Engineer: The target is a SnoaL-like domain-containing protein: MSDSQRLWTNYAACWSADPDERLAALGAVAVEDVAYRDPGTEVGGLTELAAYMAGFAGAFPGHRFRIDEVVEHHDRSLARWTQLGEQDEPALAGVSTALHRDGRLADITGFFLPA

The starting binder is a nanobody, numbered sequentially along its chain: QVQLQESGGGLVQAGGSLRLSCAASGRTFSTYLMGWYRQAPGKEREFVATIFTENLIKYADSVKGRFTISRDNAKNTVYLQMNSLKPEDTAVYYCAARGYAPSGGPLTDPSSYDYWGQGTQVTVSS

Folding the sequences together gives this model.
């Protein structure tokens, strides 16, 4: 498993992590000043991103993200992912890119794709 | 900024059907969770249904099997097909929108929605 594959897998787990563990888990995979964007939001820093992840957990109880594929070059990577519902049914597919800094995700941009 | 406008309300006999439409502004319509809420006189606003994609739909238990939410992203429109209507479905129906995972909160909590239409009256007579 590549370092980028490990980073993305651990990052994805943060979205369904226990609330009291999420911020620490996120800090292990993303830099303190991480930038995050998807079509619905822009947030910055671990605290804001963790709060957004908590929003996801509240909106979609029992959902999680599975990382399907990771590619990388230079200081960046791209992950293909699937949001899975409570019975592991595919609910949403997407692609996210990230810049890396000091072995962690520094600038993350997500895109939703048709299922 | 999203602007929402409902249409399709009216008077219908019990057992009848109505189809509500909600027109939304903006080319980023496909990035919003769209929902329907309703409010009867003297009652709190009640969740009816929400949709993001065809695979991400939720209904209130009271309407499940009778109501169908759908969306047409090319037309920036969300629909609520209401079948087998009962007098207890009488309410003002509101279209609402929120971001995918902003600020938290369940999809069934109206305080988690940022944008609202003015509402359309549905009256079901016995």
């Amino acid at each position: 498993m590549s370092d980028s594959q490990r980073l993305w897998t651990n990052y994805a787990a943060c979205w369904s992590a226990d609330p009291d563990e999420r911020l620490a888990a996120l800090g292990a995979v993303a830099v303190e000043d991480v930038a995050y964007r998807d079509p619905g939001t822009e947030v910055g820093g671990l605290t804001e991103l963790a709060a957004y992840m908590a929003g996801f957990a509240g909106a979609f109880p029992g959902h999680r993200f599975r990382i399907d594929e990771v590619v990388e070059h230079h200081d960046r990577s791209l992950a293909r992912w699937t949001q899975l519902g409570e019975q592991d049914e595919p609910a949403l597919a997407g692609v996210s890119t990230a810049l890396h800094r000091d072995g962690r995700l520094a600038d993350i941009t997500g895109f939703f794709l048709p299922a | 900024q999203v602007q929402l406008q409902e249409s399709g309300g009216g008077l219908v006999q019990a057992g009848g059907s109505l189809r509500l439409s909600c027109a939304a502004s903006g080319r980023t319509f496909s990035t919003y969770l769209m929902g329907w809420y309703r409010q009867a006189p003297g009652k709190e606003r009640e969740f009816v249904a929400t949709i993001f994609t065809e695979n991400l739909i939720k209904y209130a238990d009271s309407v499940k099997g009778r109501f169908t939410i759908s969306r047409d992203n090319a037309k920036n429109t969300v629909y609520l097909q209401m079948n087998s209507l009962k007098p207890e479905d009488t309410a003002v129906y509101y279209c609402a929108a929120r971001g995918y995972a902003p600020s938290g909160g369940p999809l069934t909590d109206p305080s988690s929605y940022d944008y609202w239409g003015q509402g359309t009256q549905v009256t079901v007579s016995s």

Analyst: All structures and binding effects here are computed predictions, not experimental measurements.

Engineer: In the first round, do L33Y and N55R make this a better or a worse binder?

Analyst: A far worse one, by prediction. In the starting design, binder L33 in CDR1 grazes target F60, and binder N55 in CDR2 rests against target A91. Both replacements are larger and may crowd these spots, but the variant has no reliable pose to show which matters. The starting design remains the reference.

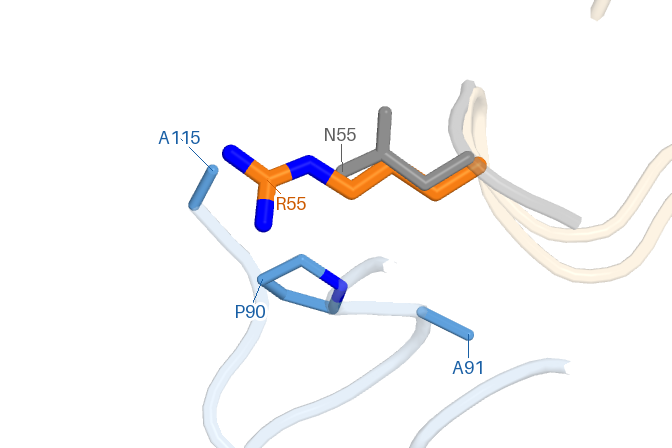
Binder edit N55R near target P90, A91 and A115, with the old side chain gray, the new one orange and target residues blue. Each close-up shows one of several predicted models, with close polar atoms joined by dashes; the text follows the consensus of the predictions, so the two can differ.

Engineer: What's the likely effect of A101P with G105I?

Analyst: Likely a large loss in predicted binding. In CDR3, binder A101 sits against target Y52 and F56, while binder G105 skims target G58 and A59. Proline restricts the backbone, and isoleucine replaces a flexible glycine with branched bulk, so the loop may lose its shape. No dependable complex emerges, and neither edit is kept.

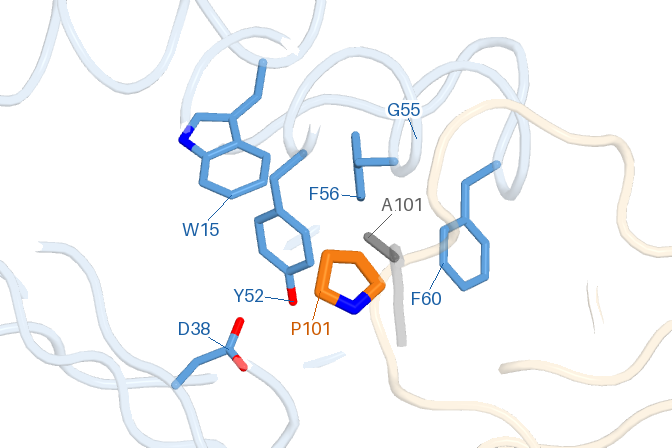
Binder edit A101P, overlaid on the reference pose, near target Y52, F56 and F60.

Engineer: Does binding get worse or better with A101F and P102I?

Analyst: Much worse, the model suggests. Phenylalanine puts a whole ring where the methyl of binder A101 meets target Y52 and F56. Binder P102 only brushes target Y52 and G55, but may help set the loop's turn. Crowding and a changed turn are both plausible, though the new contacts are uncertain.

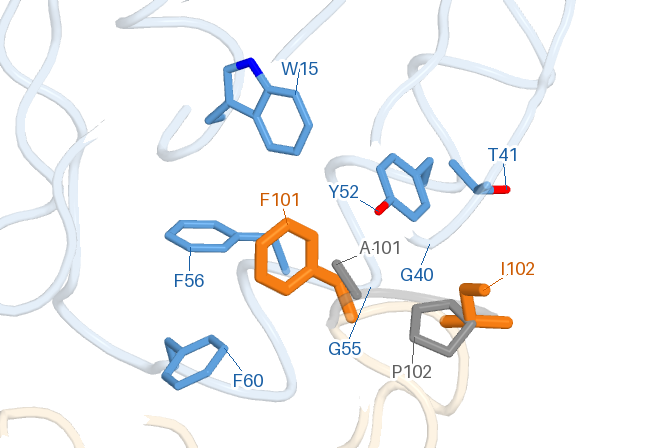
Binder edits A101F and P102I beside target Y52, G55 and F56.

Engineer: Briefly: Y100V plus G104Q, and binding?

Analyst: They are predicted to impair it severely. Binder Y100 lies against target F56, F60, L92 and F112 and hydrogen-bonds to target Q83. Valine is hydrophobic, but lacks both the ring's reach and its hydroxyl. That could explain why the variant finds no convincing pose, although replacing binder G104, which lightly touches target G55, may contribute.

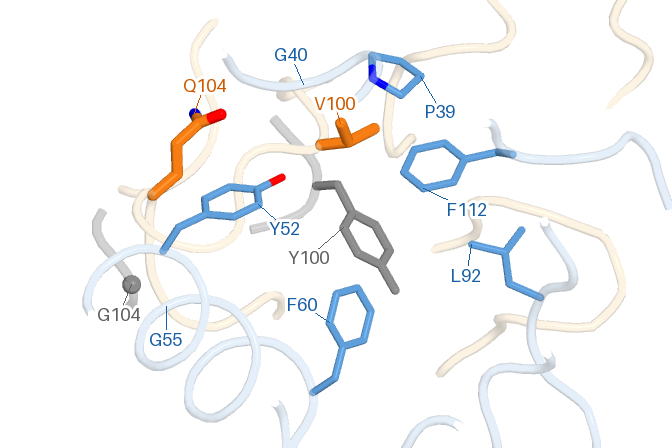
Binder edits Y100V and G104Q with target G55, F60, L92 and F112.

Engineer: Would F52R with P102Y give a better or a worse binder?

Analyst: A much worse binder is expected. Binder F52 in CDR2 covers target L92 and F112, a nonpolar patch that probably suits a charged arginine poorly. Tyrosine also adds bulk where binder P102 just reaches target Y52 and G55. The variant cannot be placed with confidence, and the two effects cannot be separated.

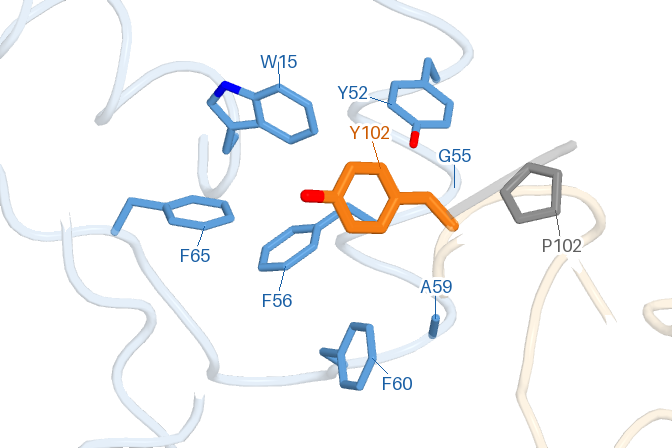
Binder edit P102Y, overlaid on the reference pose, near target Y52, G55 and F56.

Engineer: What is A101P likely to do when paired with D114K?

Analyst: It brings a loss in modelled binding, though a pose survives. Binder P101 keeps alanine's contacts with target Y52 and F56, adds target D38 and F112, and forms a backbone hydrogen bond to target Y52. Binder position 114 has no lasting contact before or after.

Elsewhere, binder L56 gains target L92, binder P102 gains target F60, and binder Y100 makes a backbone hydrogen bond with target G40. However, binder T53 loses its hydrogen bond to the backbone of target A91, and binder Y100 leaves target F56. Those losses may outweigh the additions, or the charge reversal may act indirectly. The reference is unchanged.

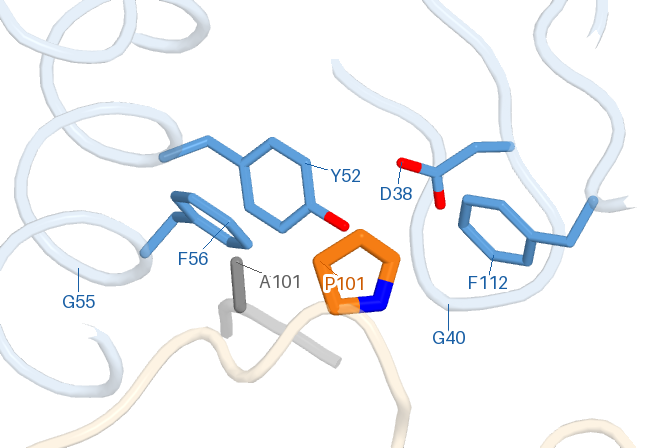
Binder edit A101P among target D38, Y52, F56 and F112.

Engineer: Is binding worse or better with Y100R and G104I?

Analyst: Far worse in the prediction, with no trustworthy pose. Arginine would bring a charge among target F56, F60, L92 and F112, where the ring of binder Y100 sits, and burying a charge is generally costly. Isoleucine at binder 104 may also hinder the loop near target G55.

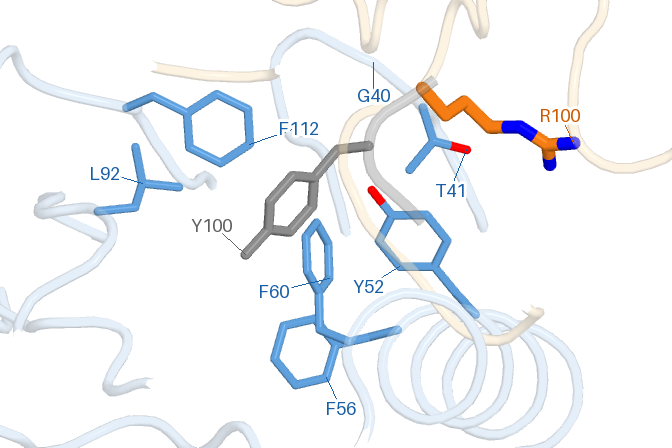
Binder edit Y100R, overlaid on the reference pose, with target F56, F60, L92 and F112.

Engineer: In short, what do Y100R and A101R do to binding?

Analyst: They sharply impair it, as computed. Binder Y100 and A101 together meet the target's aromatic cluster, including Y52, F56 and F60. Adjacent arginines would have to shed water and tolerate each other's charge there. That is an inference from the old contacts, since the new ones are unresolved.

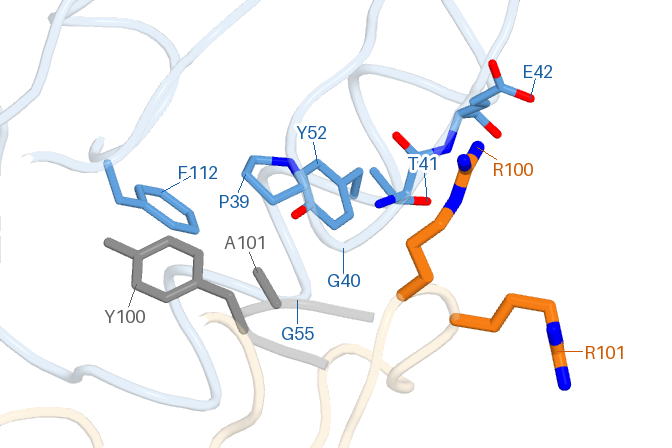
Binder edits Y100R and A101R, overlaid on the reference pose, near target E42, Y52 and F112.

Engineer: Do A101K and L107I turn this into a better or a worse binder?

Analyst: A far worse one in the model, without a settled pose. Lysine is long and charged, a doubtful fit where binder A101 meets target Y52 and F56. Binder L107 leans on target A59, and isoleucine keeps its hydrophobicity while moving the branch point. Lysine looks the more disruptive, but this round doesn't isolate it.

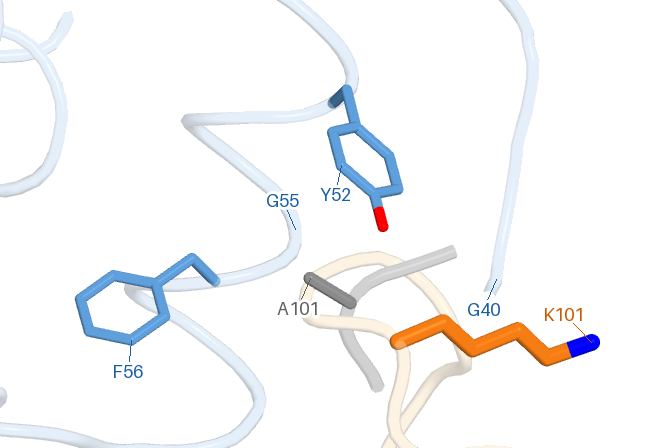
Binder edit A101K beside target G40, Y52, G55 and F56.

Engineer: What's the likely effect of N55D with A101F?

Analyst: A large drop in expected binding. Aspartate puts a negative charge where binder N55 touches target A91, and phenylalanine again replaces the small binder A101 against target Y52 and F56. Both variants carrying A101F lack a reliable pose, which suggests limited room, although each has a second edit.

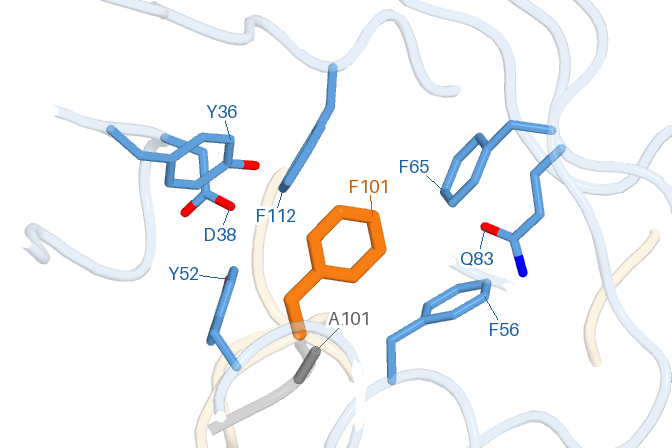
Binder edit A101F among target Y52, F56, F65 and F112.

Engineer: Does binding get worse or better with L56V and Y100T?

Analyst: Most likely much worse, going by the prediction. Binder L56 contacts target F60 and A91, and valine shortens its reach. Threonine keeps a hydroxyl at binder 100, but is probably too short to reach target Q83 or fill the space between target F56 and F112. No clear pose results, so the starting design is still the reference.

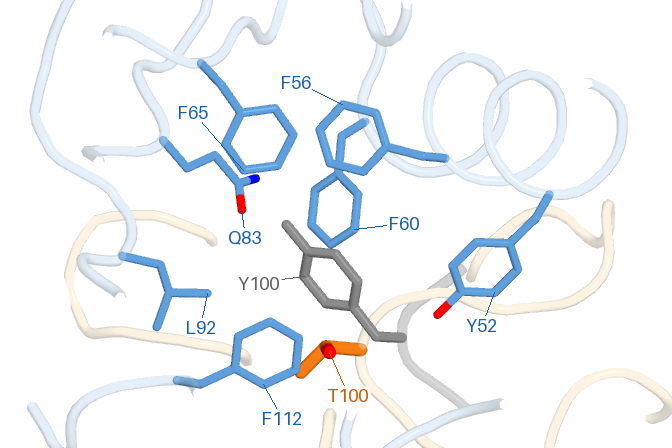
Binder edit Y100T with target F56, F60, Q83 and F112.

Engineer: Briefly: Y100W plus P102L, and binding?

Analyst: They improve predicted binding. Binder W100 keeps tyrosine's contacts with target F56, F60, L92 and F112, still hydrogen-bonds to target Q83, and also reaches target W15, Y52 and F65. The larger indole appears to fill the aromatic pocket more fully while offering an NH as a donor.

Binder 102 stays peripheral, brushing target G40, T41 and Y52 as leucine, versus target Y52 and G55 as proline. The contacts point toward tryptophan, but the gain belongs to the pair. Both edits enter the new reference.

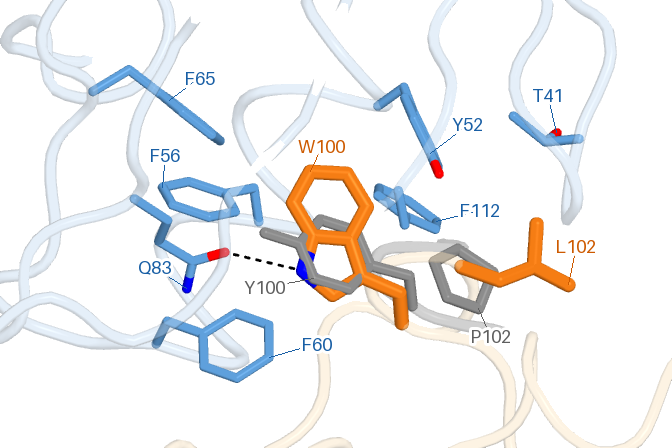
Binder edits Y100W and P102L among target T41, Y52, F56, F65 and Q83.

Engineer: On that reference, do L56I and G104E make a better or a worse binder?

Analyst: A worse one, by prediction. Binder I56 retains leucine's contacts with target F60 and A91 and adds target H63, while binder L33 now rests on target F60. Binder G104 skims target G55, G58 and A59, whereas glutamate skims only G55. These contacts don't readily explain the decline, though losing glycine's flexibility might. Neither edit is kept.

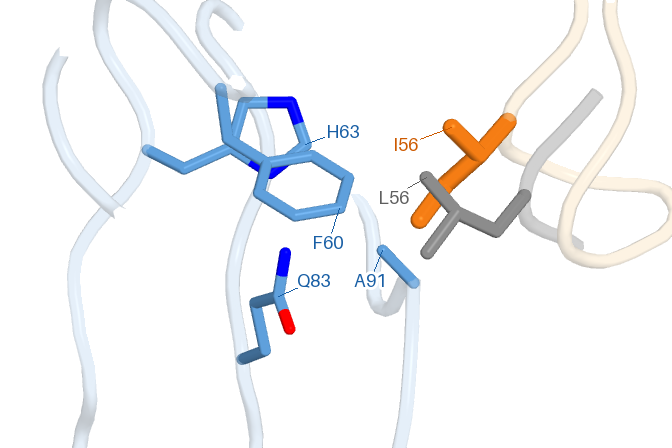
Binder edit L56I beside target F60, H63, Q83 and A91.

Engineer: What's the likely effect of N55R with L102P?

Analyst: Likely a loss in computed binding. Binder R55 contacts target A91 just as asparagine does, and the restored binder P102 sits against target Y52, which leucine only grazes. The contacts offer no clear cause. Arginine at 55 is at least compatible with a pose in this setting, but the reference keeps N55 and L102.

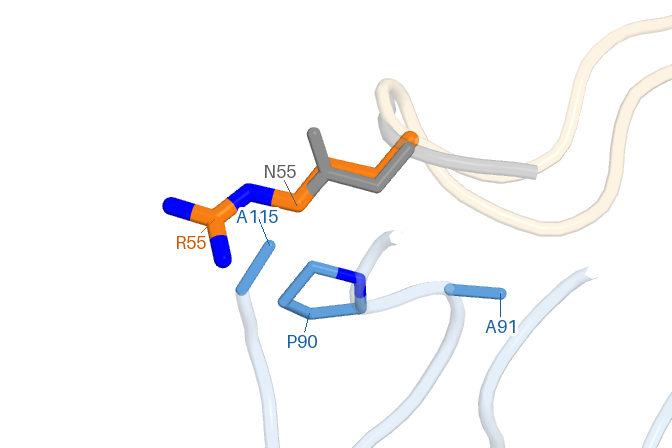
Binder edit N55R near target P90, A91 and A115.

Engineer: Is binding worse or better with L102N and L107W?

Analyst: Better, the model predicts. In the reference, binder L107 lies against target F60. Tryptophan keeps that contact and gains a backbone-to-backbone hydrogen bond with target A59, while binder L33 also settles onto target F60. The broad ring may seat the loop more snugly against this end of the target helix.

Binder N102 trades leucine's faint contacts with target G40, T41 and Y52 for equally faint ones with target G55 and A59. A polar residue may suit that edge, so neither edit gets sole credit. Both join W100 in the reference.

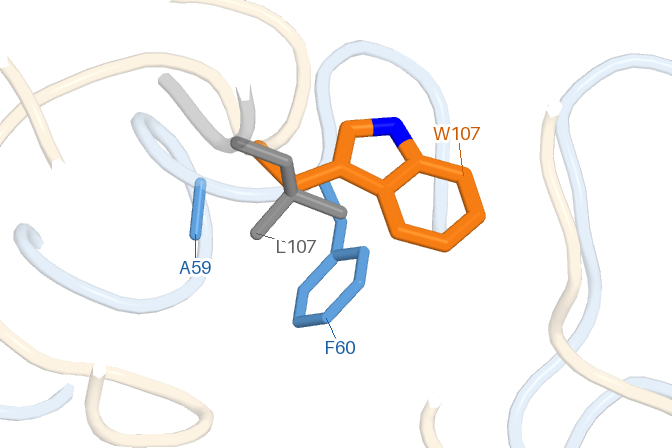
Binder edit L107W beside target A59 and F60.

Engineer: In short, what do F52I and G105L do to binding?

Analyst: They are expected to impair it greatly, leaving no dependable pose. Isoleucine is nonpolar, but lacks the flat ring that binder F52 lays on target L92 and F112. Leucine adds bulk where binder G105 passes close to target G58 and A59. Either could spoil the fit, and neither is kept.

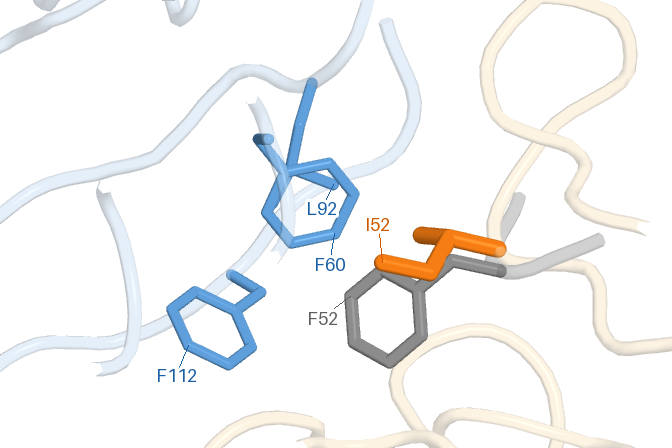
Binder edit F52I with target F60, L92 and F112.

Engineer: Which design comes out best overall?

Analyst: The one carrying Y100W, P102N and L107W relative to the start. It is predicted to bind far better than the starting nanobody, with a confidently modelled interface: QVQLQESGGGLVQAGGSLRLSCAASGRTFSTYLMGWYRQAPGKEREFVATIFTENLIKYADSVKGRFTISRDNAKNTVYLQMNSLKPEDTAVYYCAARGWANSGGPWTDPSSYDYWGQGTQVTVSS

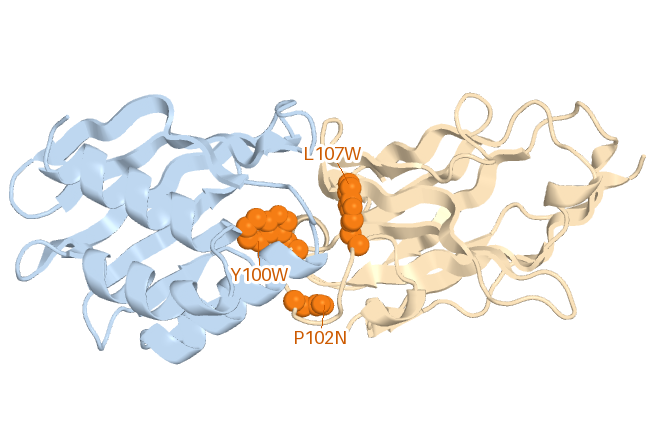
The whole final complex, with the target pale blue, the binder pale orange and the side chains that differ from the start as orange spheres.

Engineer: What does this target want from a binder?

Analyst: The predictions favor a large aromatic with a hydrogen-bond donor at binder 100, filling the target's hydrophobic pocket and reaching target Q83. Beside it, they favor a small alanine at binder 101 against target Y52 and F56. Binder W107, L33 and L56 gather nonpolar surface around target F60, and binder F52 covers target L92 and F112. At the margins, binder T53 and N55 hold target A91, binder T31 meets target P39, and binder 102 accommodates different chemistries.

They disfavor short or charged residues at binder 100, bulk, charge or proline at 101, losing the ring at 52, and replacing the glycines at 104 and 105. Since every round pairs two edits, these preferences for single positions remain inferences.